Side chains at the interface of a nanobody and a tail fiber assembly protein

The surface this nanobody covered was a largely hydrophobic stretch of the Tail Fiber Assembly Protein from Enterobacterales. It comprised a beta strand with backbone available for hydrogen bonding, a nearby methionine and leucine, and a loop bearing phenylalanines and a proline. All the structures and binding outcomes described here were predicted by computer, and none came from an experiment.

Target sequence: MGYCGLRIRIINMMLMKNFTATTKQLDGVSIMVFIDEDGNDWYKSQGEFSTTTLKFMFDEKGNVVAASWDASMLAPENLSVSEIEKKSVPVNFFEPGKRWVYDGEKITPFVYSQEELHQQAKDQLDRLLSDAREKIVIPQTKLMAGRTLTDSQLKELNTWLDYIDELEACDITVRPVNFPETPQ

Starting nanobody sequence: EVQLVESGGGVVQPGGSLRLSCAASGFSISTYIMYWYRQAAGIERELIASIYPFGRTRYVDSVKGRFTISRDNSENTMYLQMNSLRAEDTGLYYCASADSYIIIFNSRFIPYWGQGTLVTVSS

Here is the predicted structure of the unmutated complex.
């Protein structure tokens, strides 16, 4: 008897890594199956998880994307699956709108780094500036072509220009970031 | 066949109110987790509210006190009452649903979605 290909369960926690979806013929019918990096089939293996643990899927960065007490509810396309004991499930885990990370041992709340927070603010500022600049393209083109704007059109243009000035003056290094309210 | 159909979107002034509806078919909303998501232009969909089989509700901070999720099990319909609307509430509003036996943290894995209803908050 060889030990090659056997998965050894080390106290409590099963792990199946990096599933890929593939098509398999079963009795002449094409079905989608998930095979982990060790060649183990999800549907054949899902019953090996403990009945008393929480099963969860996570991505390559450790982000937990879904969880269930019933492994058969999971479909781990391009994901990994592990389990944790009920007592180790975070208190607020079942609250919607929260993000969680698995580190190979436990599930903890997701926390952005300060660098990531700064980049998010910069990306949002860039989007707001791009959108605002789009609003001034037509009035700008009209003025460059020698046309005049109505009083209403000029007011709208100046509103967007003021907004752009506010955005360019925005300090995205402070928390929370206070973006000016987008004009209507 | 599972279907979710949103309605009630429209144009409203800042400070105004709208009531969105999500009519469900193919399952009972009383046994599923029901969600409202919204998507502003150029931004990923964001969860805004959820309601659980026994009536517990959850809201993200940006809508707490202004939005109320509810349901009518006899009509198999979920609602979102939106009050004190702001310009940043403008977007496409989706209802979504999943079996209560699975908790989903990434919206990509939610199996059932409506088509969306547009809410525009402008003066």
């Amino acid at each position: 008897m060889g030990y090659c290909g056997l998965r050894i369960r080390i106290i409590n926690m099963m792990l199946m890594k990096n599933f890929t979806a593939t098509t398999k013929q079963l009795d002449g019918v094409s079905i989608m199956v998930f095979i982990d990096e060790d060649g183990n089939d999800w549907y054949k293996s899902q019953g090996e998880f403990s009945t008393t643990t929480l099963k969860f899927m996570f991505d390559e960065k450790g982000n937990v994307v879904a969880a269930s007490w019933d492994a058969s509810m999971l479909a781990p396309e391009n994901l990994s699956v592990s389990e944790i004991e009920k007592k180790s499930v975070p208190v607020n885990f079942f609250e919607p709108g929260k993000r969680w990370v698995y580190d190979g041992e436990k599930i903890t709340p997701f926390v952005y780094s300060q660098e990531e927070l700064h980049q998010q603010a910069k990306d949002q500022l860039d989007r707001l500036l791009s959108d605002a600049r789009e609003k001034i393209v037509i009035p700008q083109t009209k003025l460059m072509a020698g046309r005049t704007l109505t009083d209403s059109q000029l007011k709208e243009l100046n509103t967007w220009l003021d907004y752009i000035d506010e955005l360019e003056a925005c300090d995205i290094t402070v928390r929370p970031v206070n973006f000016p309210e987008t004009p209507q | 066949e599972v279907q979710l159909v949103e309605s009630g979107g429209g144009v409203v002034q800042p400070g105004g109110s709208l009531r969105l509806s999500c009519a469900a078919s193919g399952f009972s909303i009383s046994t599923y987790i029901m969600y409202w998501y919204r998507q502003a232009a150029g931004i990923e969909r964001e969860l805004i509210a959820s309601i659980y089989p026994f009536g517990r509700t959850r809201y993200v901070d940006s809508v707490k006190g202004r939005f109320t999720i509810s349901r009518d099990n006899s009509e198999n319909t979920m609602y979102l009452q939106m009050n004190s609307l702001r310009a940043e509430d403008t977007g496409l509003y989706y209802c979504a649903s999943a079996d209560s036996y699975i908790i989903i943290f990434n919206s990509r894995f939610i199996p059932y979605w409506g088509q969306g209803t547009l809410v525009t908050v402008s003066s």

Residues are numbered sequentially along each chain, without an antibody numbering scheme. In the starting model, the nanobody's third binding loop, CDR3, lay along the target strand from V65 to S68. Framework residue L47 and CDR2 residue R58 met the target loop around P96. Each variant was compared with the baseline, meaning the best design up to that point.

The substitution S50E, in CDR2, left the modelled interface about the same. Serine only grazed the target's P96, and the longer, charged glutamate did no more. The baseline kept serine.

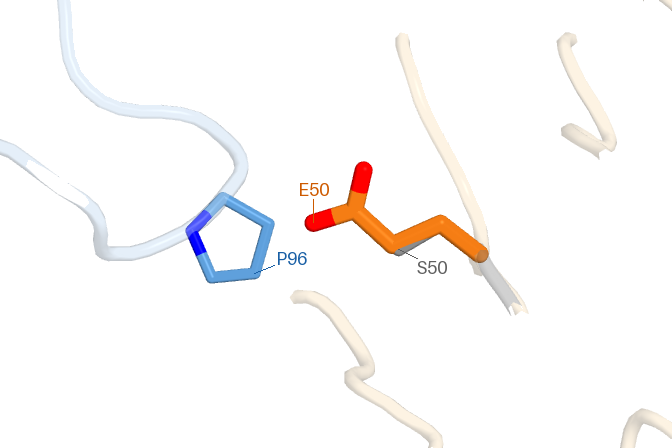
S50E near target P96, with the old binder laid onto the new pose, the old side chain in gray, the new one in orange and target residues in blue. These views use one predicted model apiece and draw its polar contacts as dashes; a bond that most other predictions lack is treated as absent in the text.

With I103P in CDR3, the modelled interface deteriorated sharply. Isoleucine had rested against the target's F94 while its backbone hydrogen-bonded to that of A67. The proline variant could not be placed reliably on the target. Proline lacks an amide hydrogen and restricts backbone shape, so it probably disrupted the pairing with the target strand.

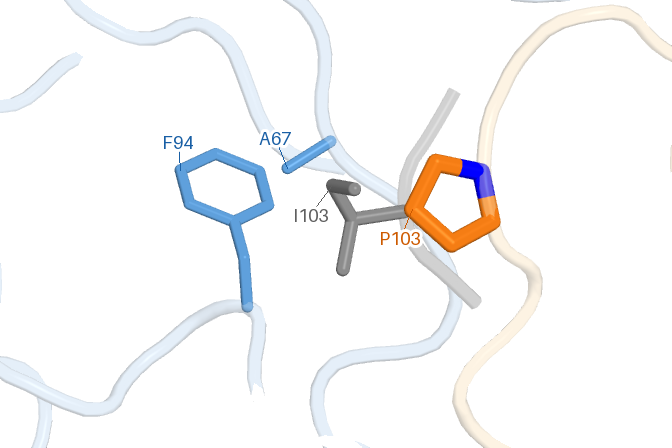
I103P with target residues A67 and F94.

F105L, further along CDR3, was expected to reduce affinity. Phenylalanine had nestled among the target's V64, V65, A66, F93 and W100, with a backbone hydrogen bond to V65. With leucine, the binding geometry was uncertain. Although hydrophobic, leucine is smaller and has no flat ring, and it may have filled this partly aromatic pocket less well.

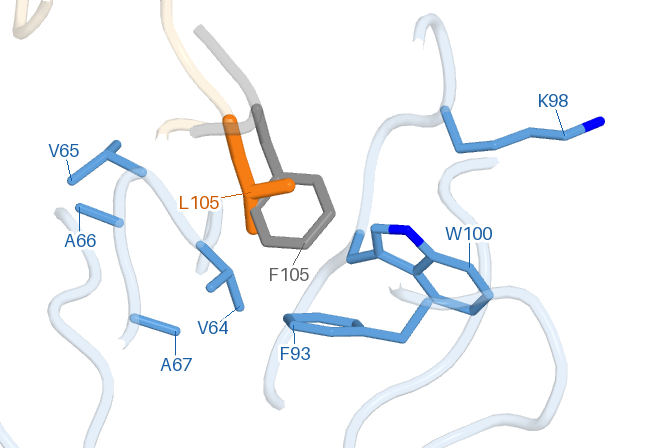
F105L among target residues including V64, V65, A66, F93 and W100.

At the same position, F105R was expected to reduce affinity greatly. Again, no dependable bound arrangement emerged. Burying a charge among nonpolar groups is costly, which could explain why arginine fared worse than leucine. F105 stayed in the baseline.

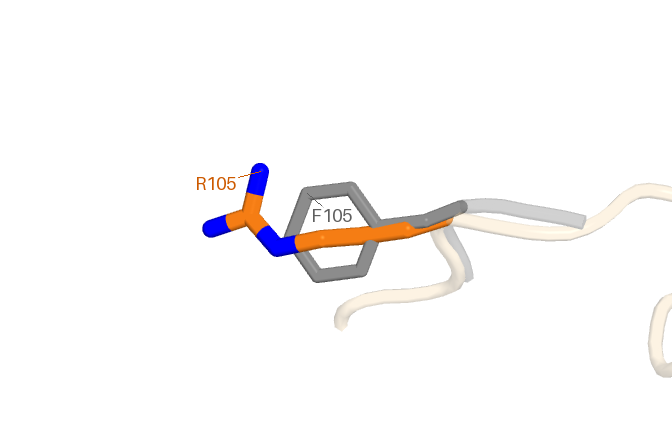
F105R, with the old binder laid onto the new pose and no target residue near enough to draw.

The neighboring CDR3 substitution N106W made little difference to predicted affinity. Tryptophan preserved asparagine's backbone hydrogen bond and packing with the target's V65, and it also reached D59 and N63. Touching these polar residues apparently offered the large ring no net benefit, and asparagine was retained.

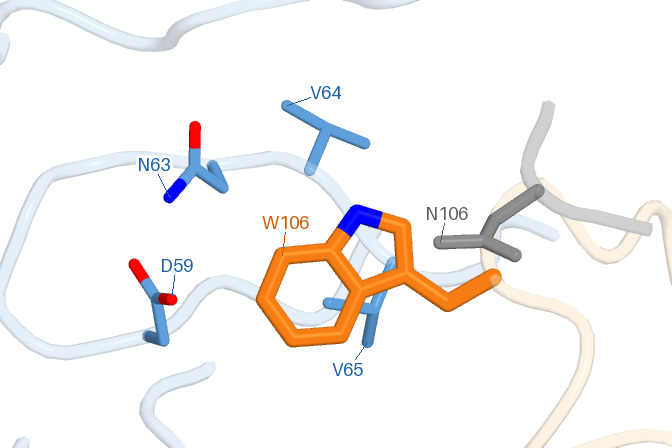
N106W beside target D59, N63, V64 and V65.

Back in CDR2, S50T left predicted affinity essentially unchanged. Threonine adds a methyl group to serine, yet it still only brushed the target's P96. The starting design remained the baseline.

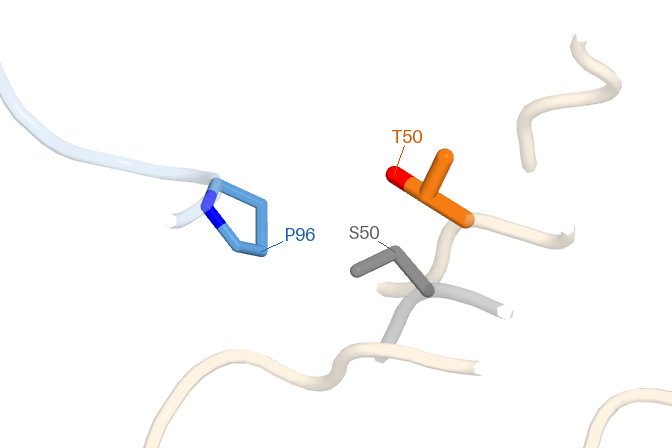
S50T and target P96.

When Y101G was introduced in CDR3, the modelled interface improved. Tyrosine had leaned on the target's M73 and made a hydrogen bond through its backbone to S68. Glycine gave up the packing but kept the bond. Losing a contact does not itself explain a gain, but removing the bulky ring may have let the loop settle more comfortably. This variant became the baseline.

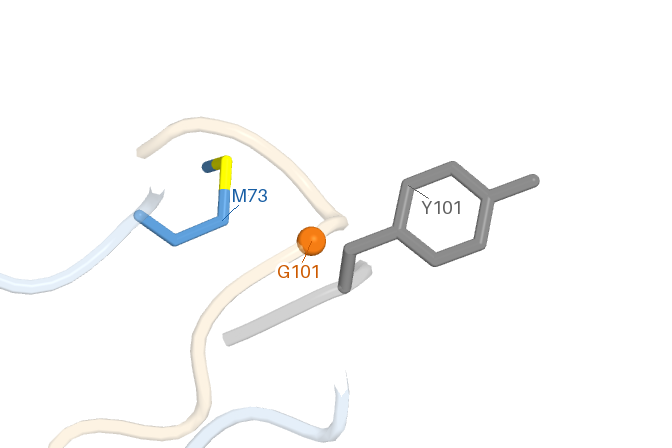
Y101G next to target M73.

F54D, in CDR2, was expected to enhance affinity. Neither phenylalanine nor aspartate touched the target consistently, and a salt bridge between the nanobody's R58 and the target's E95 disappeared. Aspartate generally suits a water-exposed position better than phenylalanine, but the contacts did not account for the result. D54 was carried forward.

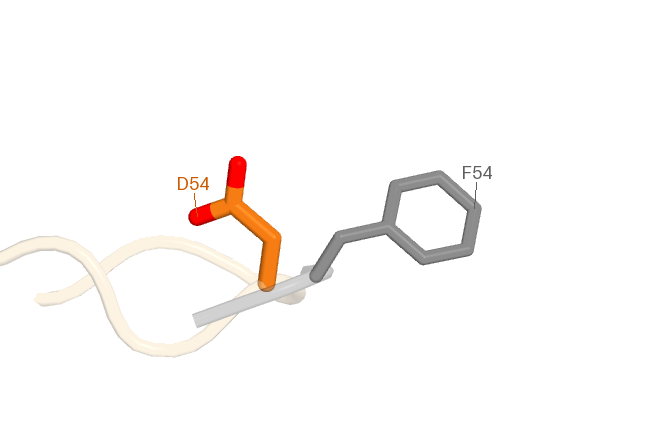
F54D, with no target residue close enough to show.

A variant combining I33T in CDR1 with N106D and S107P in CDR3 improved the modelled interface. Positions 33 and 107 had no persistent contact with the target before or after. Aspartate at 106 kept the same packing and backbone hydrogen bond with the target's V65. Proline might have stiffened the loop, but the contacts offered no explanation and no single substitution could be credited. All three entered the baseline.

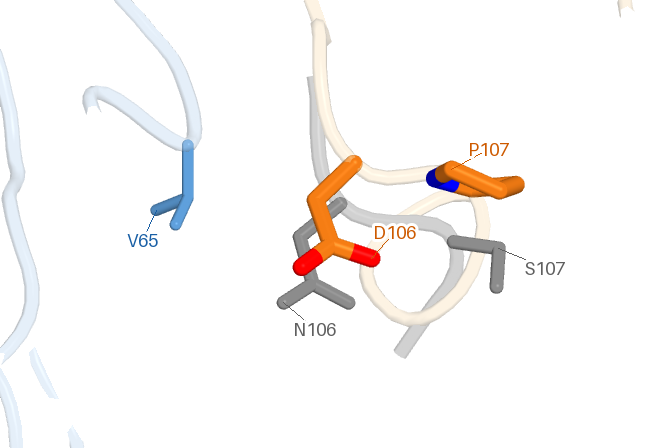
N106D and S107P with target V65.

Making G101Y, F105L and F109G together in CDR3 caused the modelled interface to deteriorate severely. Tyrosine regained its contact with the target's M73, and leucine touched the same pocket residues as F105 had. Glycine at 109 lost phenylalanine's packing against the target's V65 and L79, barely reaching V65 and A66.

Elsewhere, the nanobody's I102 came away from the target's A66 and L74. New contacts did not compensate: nanobody I103 met target A67, and nanobody R108 lay against target V65 and formed a salt bridge with D59. Tyrosine at 101 and leucine at 105 had each been less favorable in single comparisons, so the share owed to F109G was unclear. None of these substitutions was kept.

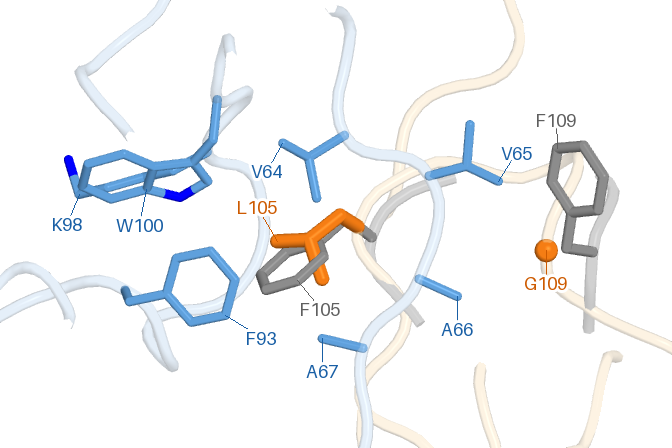
F105L and F109G with target residues including V65, A66, F93 and W100.

G101A in CDR3 had no appreciable effect on predicted affinity. Alanine maintained the backbone hydrogen bond to the target's S68 and added contact with M73. Since both alanine and tyrosine touched M73, tyrosine's disadvantage seemed to lie in its bulk. Glycine stayed.

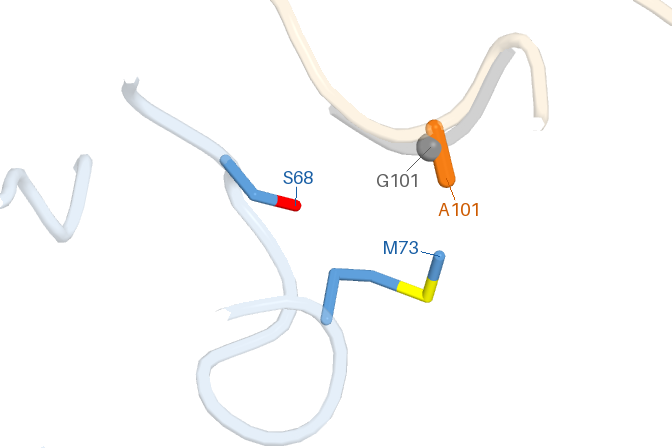
G101A alongside target S68 and M73.

One residue along, I102W was expected to reduce affinity substantially. Isoleucine had fitted against the target's A66, M73 and L74. Tryptophan kept A66 and M73 but lost L74, while the nanobody's I103 picked up contact with A67. The broad, rigid ring was probably the wrong shape for a site that accommodated a compact, branched side chain, and the variant was set aside.

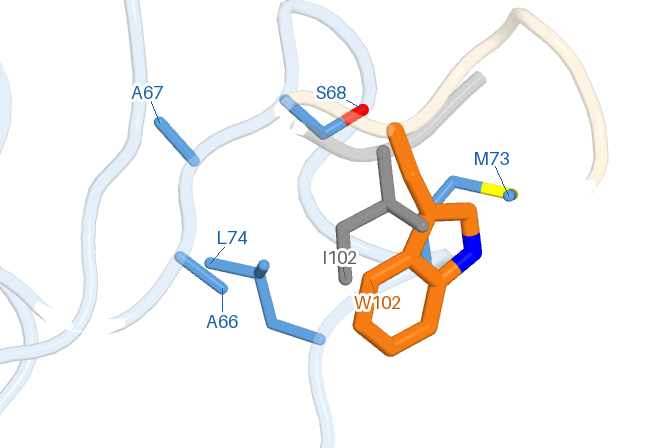
I102W amid target A66, A67, S68, M73 and L74.

The modelled interface held steady with Y59V in CDR2. Tyrosine had only skimmed the target's P96, and valine made no lasting contact, so there appeared to be little to lose. The baseline did not change.

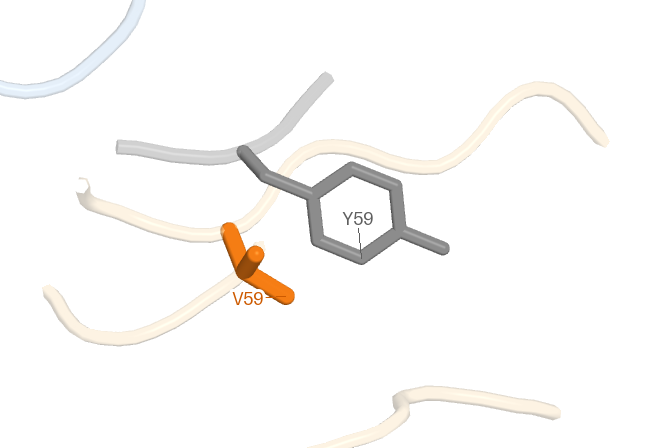
Y59V, with no target residue within drawing range.

After D99G in CDR3, the modelled interface deteriorated. Aspartate had packed against the target's M73, whereas glycine no longer engaged the target. The lost contact, a floppier loop or both may have been responsible. D99 was retained, a reminder that glycine can have opposite effects just two positions apart.

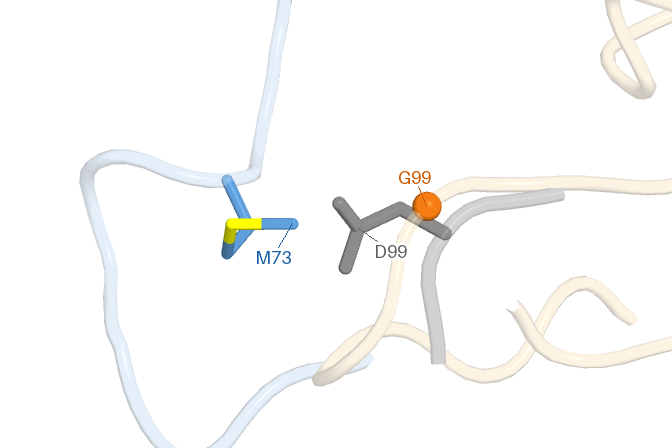
D99G near target M73.

Predicted affinity stayed about level with I103Y in CDR3. Tyrosine preserved the backbone hydrogen bond to the target's A67 and the contact with F94, and added packing against A67. Taken with the proline result, this suggested that the position could accept a larger side chain provided the backbone still paired. The baseline kept isoleucine.

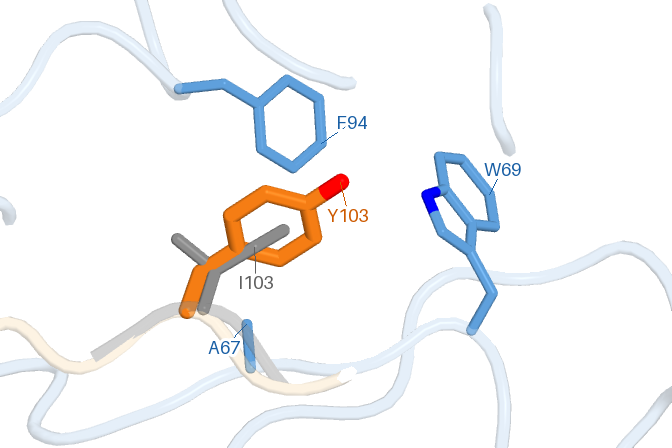
I103Y with target A67, W69 and F94.

R58Y in CDR2 was expected to enhance affinity. Arginine, already without its salt bridge in this baseline, had simply rested on the target's P96. Tyrosine covered both P96 and G97, and the nanobody's Y52 also came into contact with P96. Aromatic rings stack well on proline and on the exposed backbone of glycine, which plausibly explained the gain. Y58 joined the baseline.

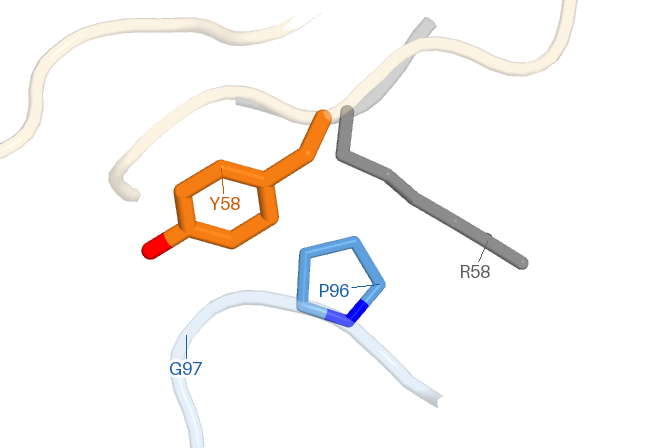
R58Y against target P96 and G97, with the old binder laid onto the new pose.

The CDR3 substitution I102E was expected to reduce affinity. Glutamate reached the same target residues as isoleucine, namely A66, M73 and L74. The likely difference was chemical, since a carboxylate pressed against nonpolar side chains sheds water without gaining a good partner. Isoleucine was kept.

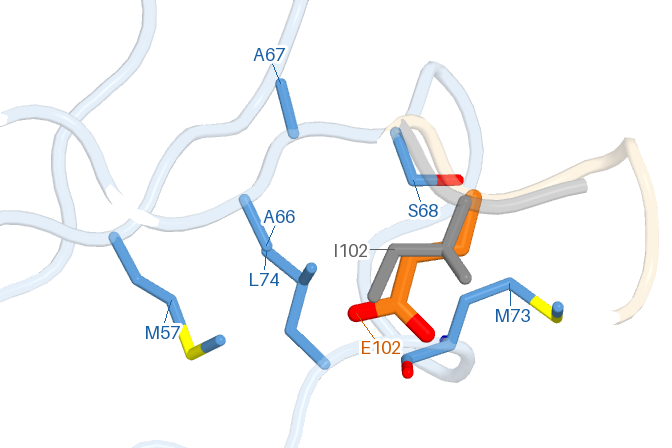
I102E among target residues including A66, M73 and L74.

The best design overall carried I33T, F54D, R58Y, Y101G, N106D and S107P. Its modelled interface was greatly improved over the starting one and was predicted with confidence. Alongside the CDR2 and CDR3 contacts, its framework residue I43 lay against R127 in a target helix.

Final nanobody sequence: EVQLVESGGGVVQPGGSLRLSCAASGFSISTYTMYWYRQAAGIERELIASIYPDGRTYYVDSVKGRFTISRDNSENTMYLQMNSLRAEDTGLYYCASADSGIIIFDPRFIPYWGQGTLVTVSS

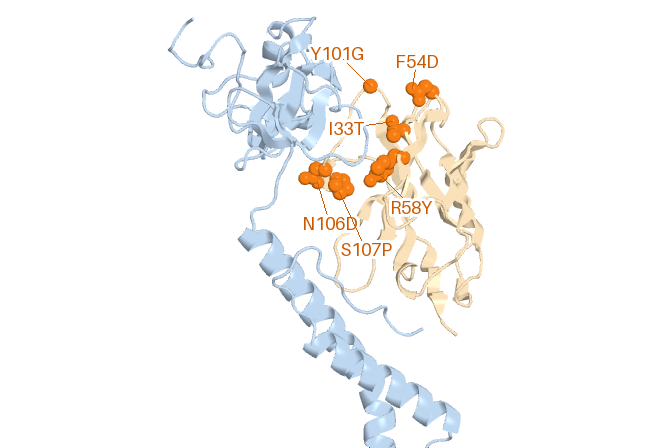
The whole final complex, with the target in pale blue, the nanobody in pale orange and side chains that differ from the start as orange spheres.

Against this target, the predictions favored a CDR3 that paired with the exposed strand, using backbone hydrogen bonds from binder position 101 to target S68, from 103 to A67, and from 105 and 106 to V65. On that backbone, they favored phenylalanine at 105 for the pocket by the target's F93 and W100, and a compact hydrophobic isoleucine at 102 for A66, M73 and L74. Binder position 101 did best with glycine or alanine, aspartate was preferred to glycine at 99, and either isoleucine or tyrosine served at 103. The binder's F109 covered the target's V65 and L79, though it was never tested alone. In CDR2, the models favored tyrosine at 58 over the target's P96 and G97, and aspartate at 54 away from direct contact.

The predictions argued against proline at 103, leucine or arginine at 105, tryptophan or glutamate at 102, and a bulky ring at 101. Extra contacts alone were a poor guide, and the favored designs kept the backbone paired while matching each side chain's size and polarity to the surface beneath it.